# Reading a nanobody interface on a GerMN domain protein

The surface this nanobody covers is made of two stretches of its target, a GerMN domain-containing protein from Kutzneria albida DSM 43870. One is a loop rich in both hydrophobic residues and arginines. The other is a short strand running into a loop that mixes acidic and greasy side chains.

Target: MAEPIPCEQTREVTVEVGVYDPVRGLARTWPQDYSLSFDVTPHGDVVIRGDKAGLRGLATQLLALAESDVPPRFHFRIDDFMLELDRGSMPVRIEQRD

Starting nanobody: QVQLQESGGGLVQPGGSLRLSCSASGSPIDLYVMGWYRQALGKQRELVANILTGGSAKYIDSVKGRFTISRDNAKNMVYLQMNSLKPEDTAVYFCNAIRDYDYNYRNAKQYWGQGTQVTVSS

Here is the predicted structure of the unmutated complex.
């Protein structure tokens, strides 16, 4: 019988992330159907808005970028140019600073 | 350098279907974002659909539900299945490949085919 998750319990989530390759780089893998956008509110807050697939897709990209075999200062930019983000989204640059 | 050749265009009645093919040579396409663009007479070339290196497909609103992009990396082919065609879809359709060397598609080098004419007319 499954117990309810208390507020301090954790859950393991397994995801597959792209592996860095010196020739091929780091593949950006998104779900087949997703929504994801970035906005700034009038109060200056950054809003990351997406359906569950979009949020999981973003998390996957962030985890891949954080792997130890990714070289220092590796980065990528996502925007709505190729509809990687929803139309009208602000562009986002994601960098690994090491 | 990748070279692209489109085929499958033609004349079709409204409501009909066509399947466009794009044959790539010179490089494997698995590292490329592949796409279809179209240019109607007197208009600027516009995106129709992209398929990312990971296989995710994206479409402009006017073709969602009617067009399907797919890729076969083993055969170095990209396809566009076009259903429920409308006169507004009349255009030259171009296959496109974008190399992602700097991880910024906007600045990446683009490769283009010569285009294939699609005409939707009664």

Every structure and every change in binding described here is a prediction, and none has been measured. Residues are numbered sequentially along each chain, without antibody numbering. Substitutions are always in the binder, and each variant is built on and compared with the current lead. At first that is the starting nanobody, which has no reliable modelled position on the target.

## Asn104Gln

Is Asn104Gln, in CDR3, predicted to be a gain-of-affinity substitution?

Result: No, computed affinity is about unchanged. The amide is one carbon longer and only grazes the target's His75, apparently too little to matter. The starting design remains the current lead.

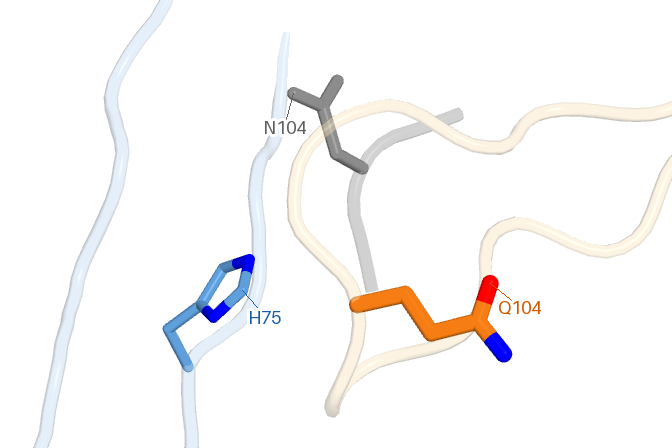
Asn104Gln near target His75, with the old binder laid onto the new pose, the old side chain gray, the new one orange and the target blue. Throughout, dashed lines are the polar contacts of just the one model drawn; only those that persist from model to model count as bonds in the text.

## Lys58Tyr/Tyr105Val/Arg106Tyr

True or false: with Lys58Tyr in CDR2 and Tyr105Val/Arg106Tyr in CDR3, predicted binding falls below the current lead's.

Result: True, it is modelled to bind less well. Two positive charges go and the aromatic rings are redistributed, but neither design docks convincingly, so contacts cannot say why.

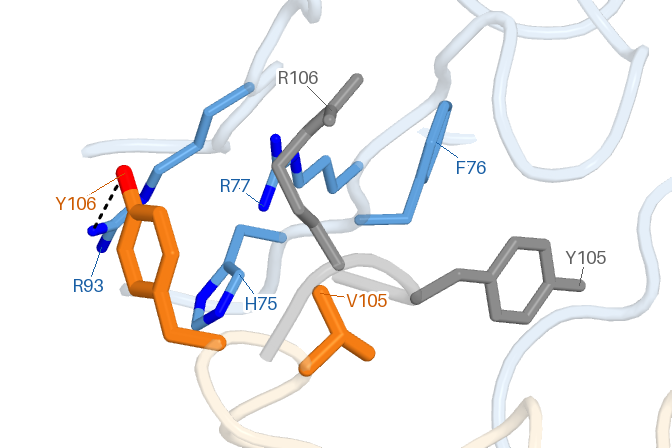
Tyr105Val/Arg106Tyr with target His75, Phe76, Arg77 and Arg93, the old binder overlaid on the new pose.

## Arg106Glu

How should Arg106Glu, a charge reversal in CDR3, rank against the current lead?

Result: About level in predicted binding. The placement stays uncertain, so we learn little about which charge belongs here.

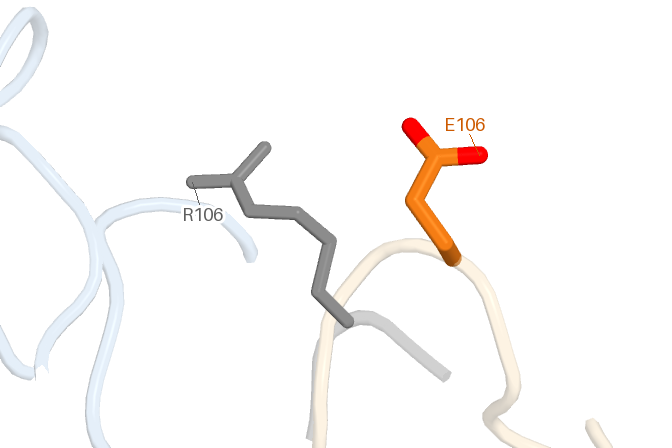
Arg106Glu, with the old binder overlaid on the new pose and no target residue near enough to draw.

## Asp30Phe/Tyr105Lys/Arg106Met

Is the variant with Asp30Phe in CDR1 and Tyr105Lys/Arg106Met in CDR3 a weaker or stronger partner?

Result: Weaker, the prediction suggests. Two charged residues turn hydrophobic and a ring becomes a charge, with no trustworthy complex to explain the loss.

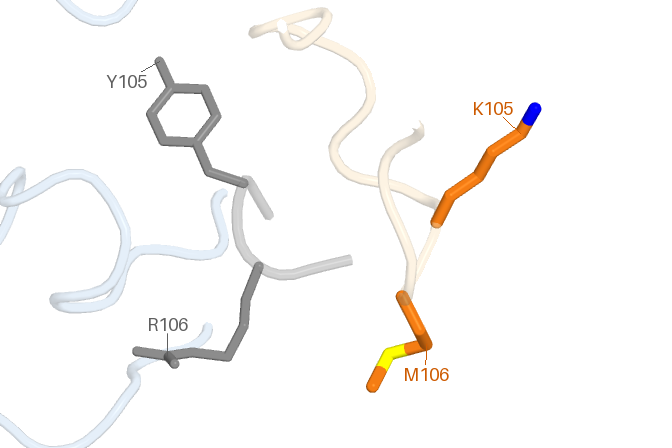
Tyr105Lys/Arg106Met, with the old binder overlaid on the new pose and no target residue within drawing range.

## Ala57Thr/Lys58Gly/Tyr101Asp

Do Ala57Thr/Lys58Gly in CDR2 and Tyr101Asp in CDR3 bring a gain of affinity?

Result: No, predicted affinity hardly moves. Losing a ring and a long basic side chain leaves the docking as unsettled as before.

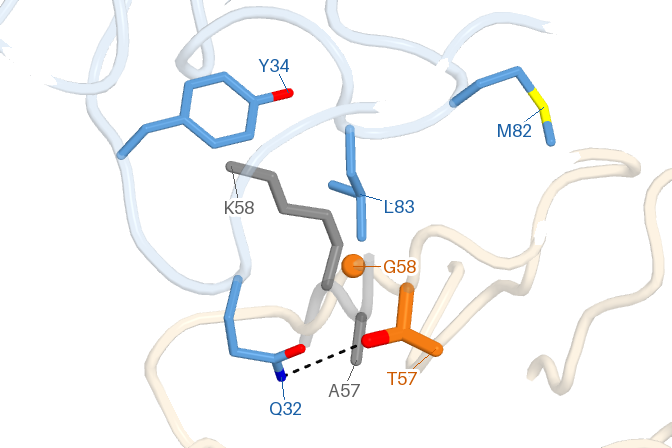
Ala57Thr/Lys58Gly with target Gln32, Tyr34, Met82 and Leu83.

## Ile98Val

True or false: with Ile98Val in CDR3, the binder no longer matches the current lead.

Result: False; it is expected to bind about as well. Valine, one carbon smaller, rests against the target's Met82. That is a reasonable hydrophobic pairing, but it brings no advantage.

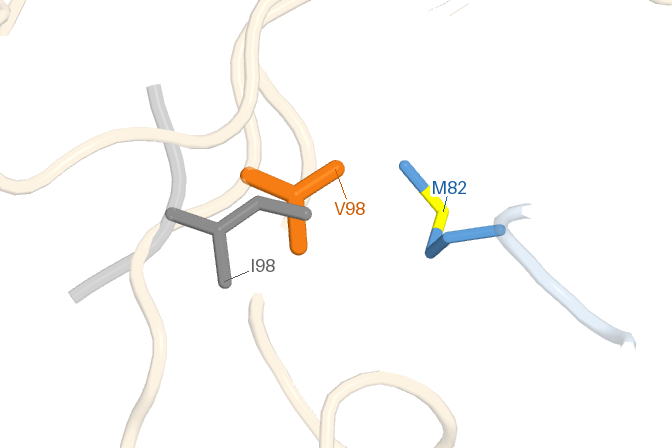
Ile98Val beside target Met82.

## Tyr103Trp

Where does Tyr103Trp, in CDR3, rank against the current lead?

Result: Roughly level, by prediction. The larger ring lies against the target's Phe74, and the residue forms a backbone-to-backbone hydrogen bond with target Arg77, which needs no particular ring. None of the substitutions so far is kept.

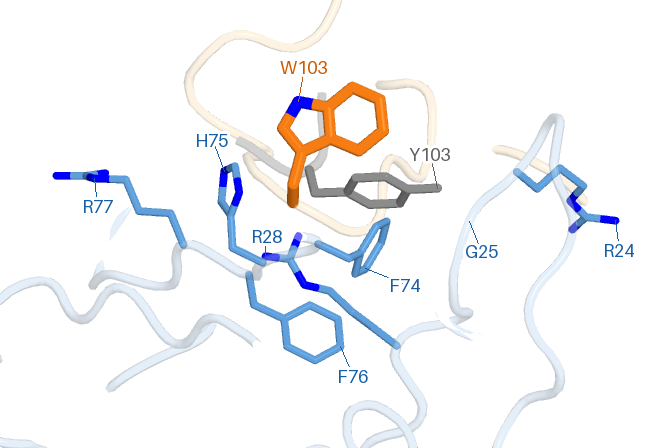
Tyr103Trp with target Arg24, Gly25, Arg28 and Phe74 to Arg77.

## Asp102Gly

Does Asp102Gly, in CDR3, make a weaker or stronger partner?

Result: Stronger, it appears from the model. The binder now has a defined placement, with the backbone of Gly102 hydrogen-bonded to the target's Arg28. One might expect aspartate to suit an arginine, yet shedding it may be what lets this backbone approach. This variant becomes the current lead.

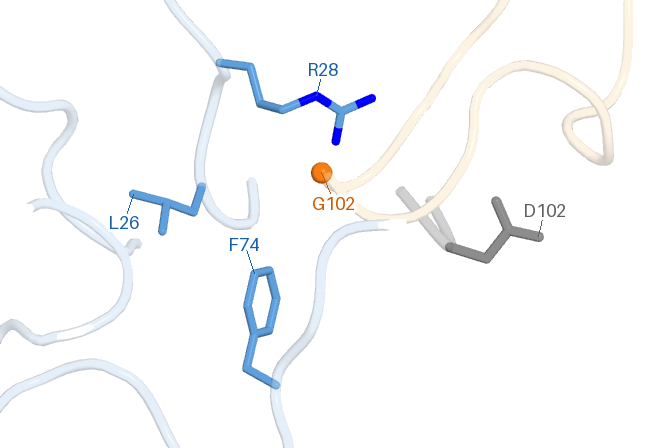
Asp102Gly with target Leu26, Arg28 and Phe74, the old binder overlaid on the new pose.

## Ser56Leu/Tyr101Phe/Asn104Asp

Do Ser56Leu in CDR2 and Tyr101Phe/Asn104Asp in CDR3 together raise affinity?

Result: No, they reduce predicted affinity. Leu56 spreads over the target's Trp30, Gln32 and Tyr34 but lacks serine's hydrogen bond to the backbone of Pro31. The binder's Lys58 also loses its hold on Tyr34. Phe101, like the tyrosine before it, only skims the target. Asp104 gains a salt bridge to target Arg77 but sits near the like-charged Asp79. With three changes at once, we cannot assign blame.

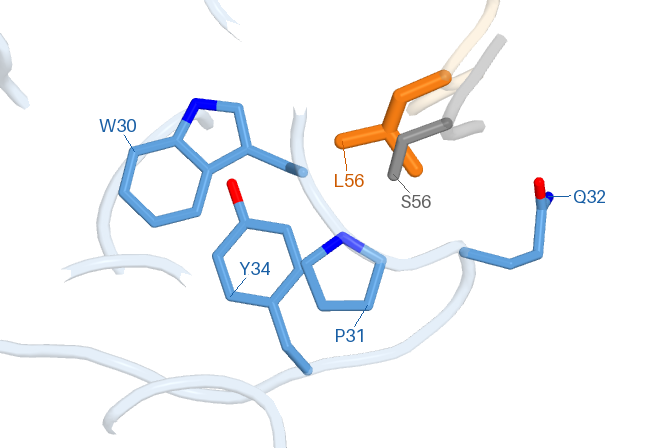
Ser56Leu with target Trp30, Pro31, Gln32 and Tyr34.

## Gly102Thr

True or false: with Gly102Thr in CDR3, the binder falls behind the current lead.

Result: False; its computed binding is about as good. The backbone hydrogen bond to target Arg28 survives, and the binder's Tyr101 settles against target Gly25. Since threonine is tolerated, the earlier gain probably owes more to removing aspartate than to glycine's flexibility. Gly102 stays.

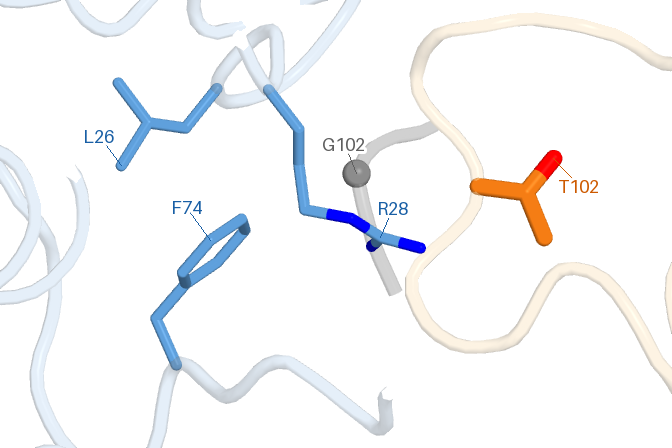
Gly102Thr with target Leu26, Arg28 and Phe74.

## Asp100Trp

How should Asp100Trp, in CDR3, be ranked?

Result: Below the current lead in predicted binding. Aspartate only brushes the target's Arg28, whereas tryptophan leans on Ala27. Meanwhile the binder's Tyr105 loses contact with Arg28, so the bulky ring may disturb its own loop.

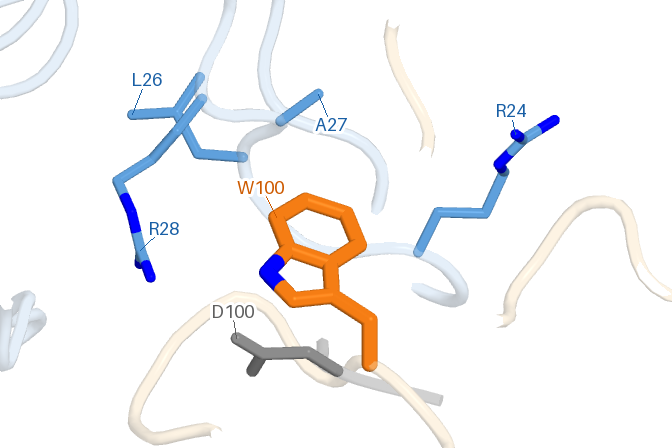
Asp100Trp with target Arg24, Leu26, Ala27 and Arg28.

## Ala57Ile/Lys58Gly/Asn104Asp

Is the variant with Ala57Ile/Lys58Gly in CDR2 and Asn104Asp in CDR3 a weaker or stronger partner?

Result: Stronger, as modelled. Ile57 gives up alanine's faint touch on target Gln32. Gly58 loses lysine's contacts with Tyr34 and only grazes Leu83. Asp104 lies against Arg77 as asparagine does, with a suitable charge but no salt bridge.

Elsewhere, the binder's Leu52 moves from Trp30 to Glu84, Ser56 switches its hydrogen bond from the backbone of Pro31 to that of Trp30, and Arg99 gains one to the backbone of Val23. The binder seems to reseat itself, though no single substitution can take the credit. All three enter the current lead.

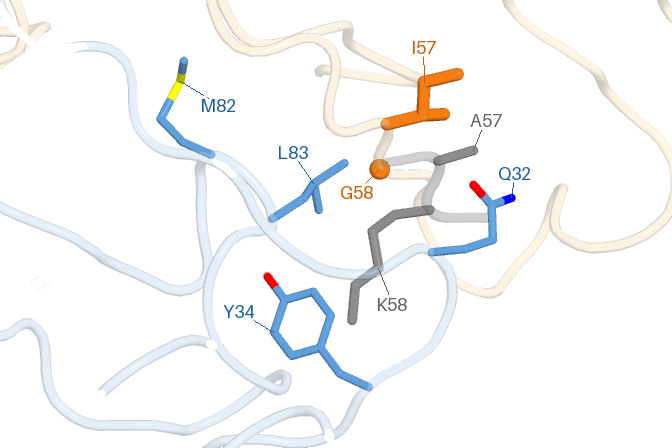
Ala57Ile/Lys58Gly with target Gln32, Tyr34, Met82 and Leu83.

## Ser56Val

Is Ser56Val, in CDR2, a gain-of-affinity substitution?

Result: No, it lowers computed affinity. Valine still meets the target's Trp30 but has no hydroxyl to bond with its backbone. New contacts appear with target Gln32, Arg77 and Met82, while the link from Gly102 to Arg28 disappears. Both hydrophobic replacements for Ser56 lose its hydrogen bond, which suggests the hydroxyl matters.

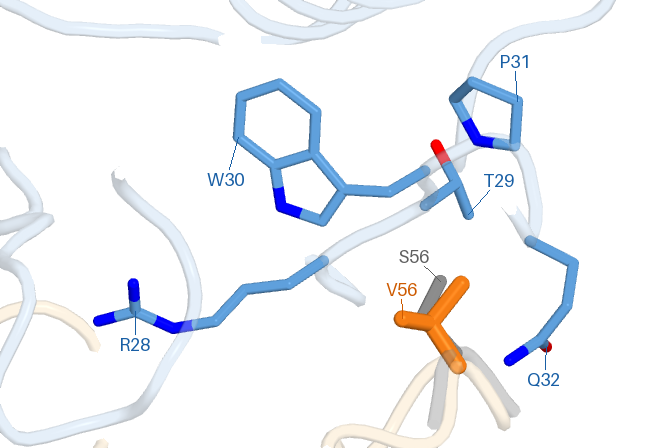
Ser56Val with target Arg28 to Gln32.

## Tyr101Phe

True or false: with Tyr101Phe alone in CDR3, the binder does less well than the current lead.

Result: False; it is predicted to bind better. Either ring covers the target's Val23 and Gly25, and the backbone-to-backbone hydrogen bond with Leu26 persists. The binder's Leu31 now also reaches Val23. Plausibly, this nonpolar patch prefers a ring with no hydroxyl to bury. Phe101 joins the current lead, so a substitution from a losing combination can help on its own in another background.

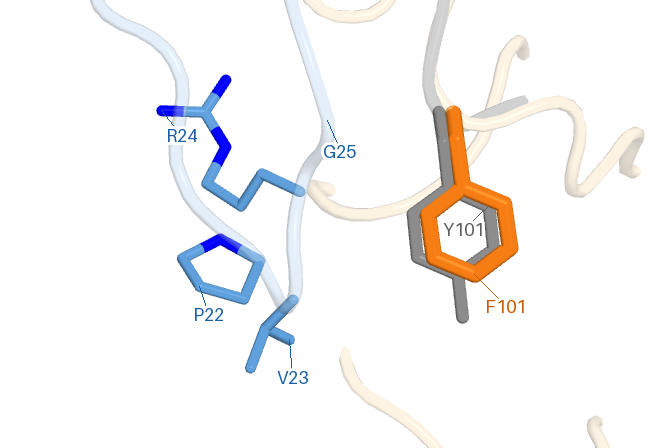
Tyr101Phe with target Pro22, Val23, Arg24 and Gly25.

## Leu52Asn/Phe101Ala/Arg106Gln

Where does the variant with Leu52Asn in CDR2 and Phe101Ala/Arg106Gln in CDR3 rank?

Result: Far below the current lead in modelled binding. Ala101 keeps none of the ring's steady contacts. Asn52 trades contact with target Glu84 for a hydrogen bond to the backbone of Arg28. Gln106 removes a like-charge pairing with Arg77 but scarcely reaches that residue. The binder's Gly102 and Tyr103 lose their backbone hydrogen bonds, and Leu31 leaves Val23. The missing ring is a likely cause, though it is not isolated here.

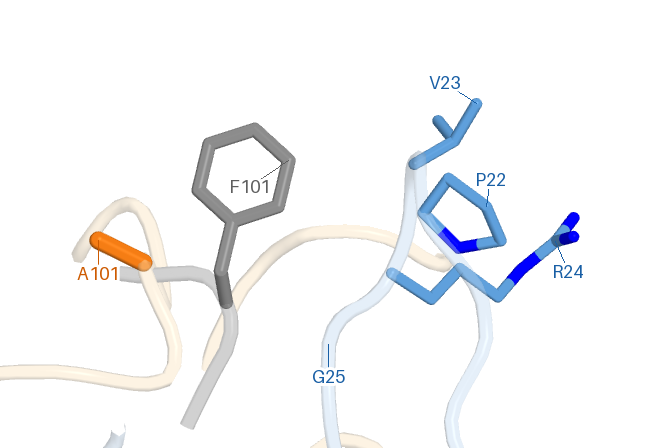
Phe101Ala with target Pro22, Val23, Arg24 and Gly25.

## Asn50Asp/Phe101Tyr/Arg106Tyr

Do Asn50Asp in CDR2 and Phe101Tyr/Arg106Tyr in CDR3 make a weaker or stronger partner?

Result: Much weaker, by prediction, and the binder no longer docks reliably. Asn50 hydrogen-bonds to the backbone of target Met82, and aspartate cannot donate such a bond. Tyr106 replaces an arginine that lies along target Arg77. An earlier lead docks with Tyr101, so that reversal alone probably does not explain the collapse.

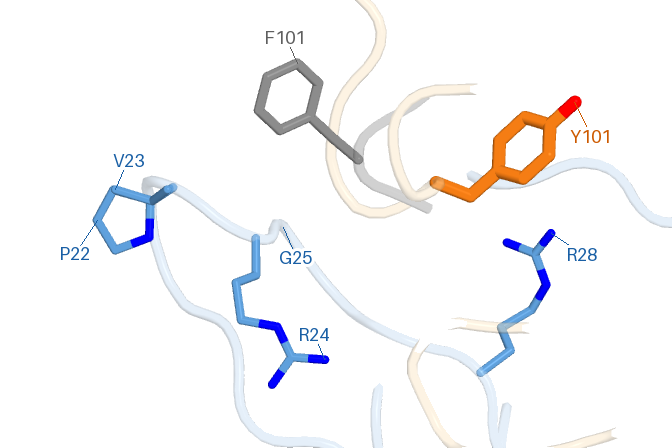
Phe101Tyr with target Pro22 to Gly25 and Arg28, the variant overlaid on the earlier design's pose.

## Leu31Met

Does Leu31Met, in CDR1, improve affinity?

Result: No, expected affinity drops. Leucine sits snugly against the target's Val23 and Arg24, whereas methionine only brushes them. A flexible, unbranched chain seems to fill this spot less well.

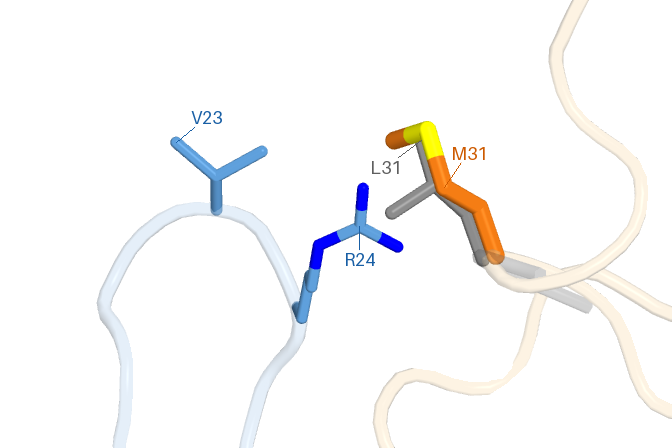
Leu31Met with target Val23 and Arg24.

## Leu31Tyr

True or false: with Leu31Tyr in CDR1, the binder no longer holds the target as well as the current lead.

Result: True, it is predicted to bind far less well. Tyrosine keeps contact with target Val23 and Arg24, the binder's Phe101 reaches Arg24, and Asp100 gains a salt bridge to Arg28. However, Tyr103 loses its backbone pairing with Arg77. The larger ring may push CDR3 out of position, a cost the added contacts do not repay.

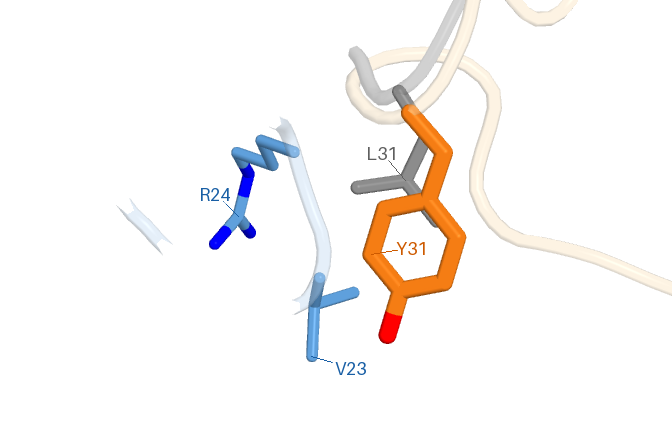
Leu31Tyr with target Val23 and Arg24.

## Ile98Val

How should Ile98Val, in CDR3, rank against the lead as it now stands?

Result: Far below it in computed binding. Isoleucine presses against the target's Met82, while valine makes no lasting contact, and a new touch between Phe101 and target Arg24 does not compensate. The same substitution is neutral in the starting design, perhaps because one carbon matters only once there is a close fit to lose.

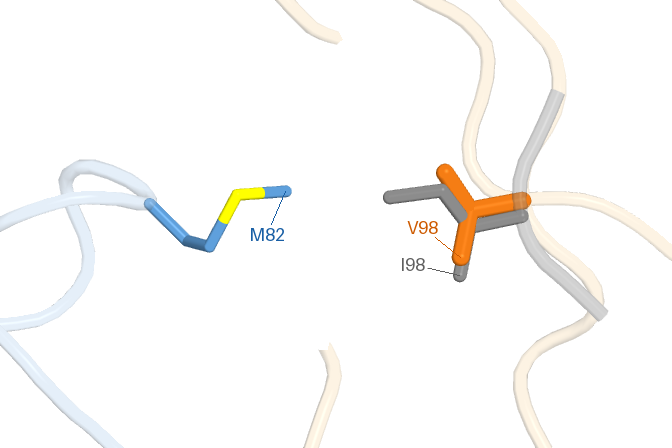
Ile98Val next to target Met82.

## What this target wants

The best design carries Ala57Ile/Lys58Gly/Tyr101Phe/Asp102Gly/Asn104Asp. It is predicted to bind far better than the start, with moderate confidence in the modelled interface.

Final nanobody: QVQLQESGGGLVQPGGSLRLSCSASGSPIDLYVMGWYRQALGKQRELVANILTGGSIGYIDSVKGRFTISRDNAKNMVYLQMNSLKPEDTAVYFCNAIRDFGYDYRNAKQYWGQGTQVTVSS

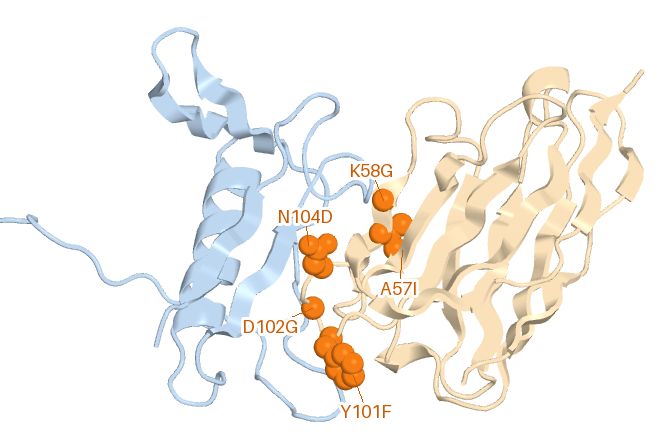
The final complex, with the target pale blue, the binder pale orange and the side chains that differ from the start as orange spheres.

Around the target's Val23, the predictions favor closely fitted hydrophobic side chains: phenylalanine at binder position 101 and leucine at 31. At target Met82 they favor the full reach of Ile98. The binder's framework Leu47 and its Tyr105 also cover Met82, although neither is varied alone.

Hydrogen bonds involving backbone atoms appear to hold the arrangement in register. Binder residues 101, 102 and 103 use their backbones to engage target Leu26, Arg28 and Arg77, while Asn50, Ser56 and Arg99 bond to the backbone of target Met82, Trp30 and Val23. The models favor a small, uncharged residue at 102 and serine at 56. Ile57, Gly58 and Asp104 are supported only as a set, and the best charge at 106 remains open.

The predictions disfavor aspartate at 102, valine at 56 or 98, tryptophan at 100, and methionine or tyrosine at 31. Extra contacts, even salt bridges, do not rescue the variants that break the backbone hydrogen bonds of CDR3.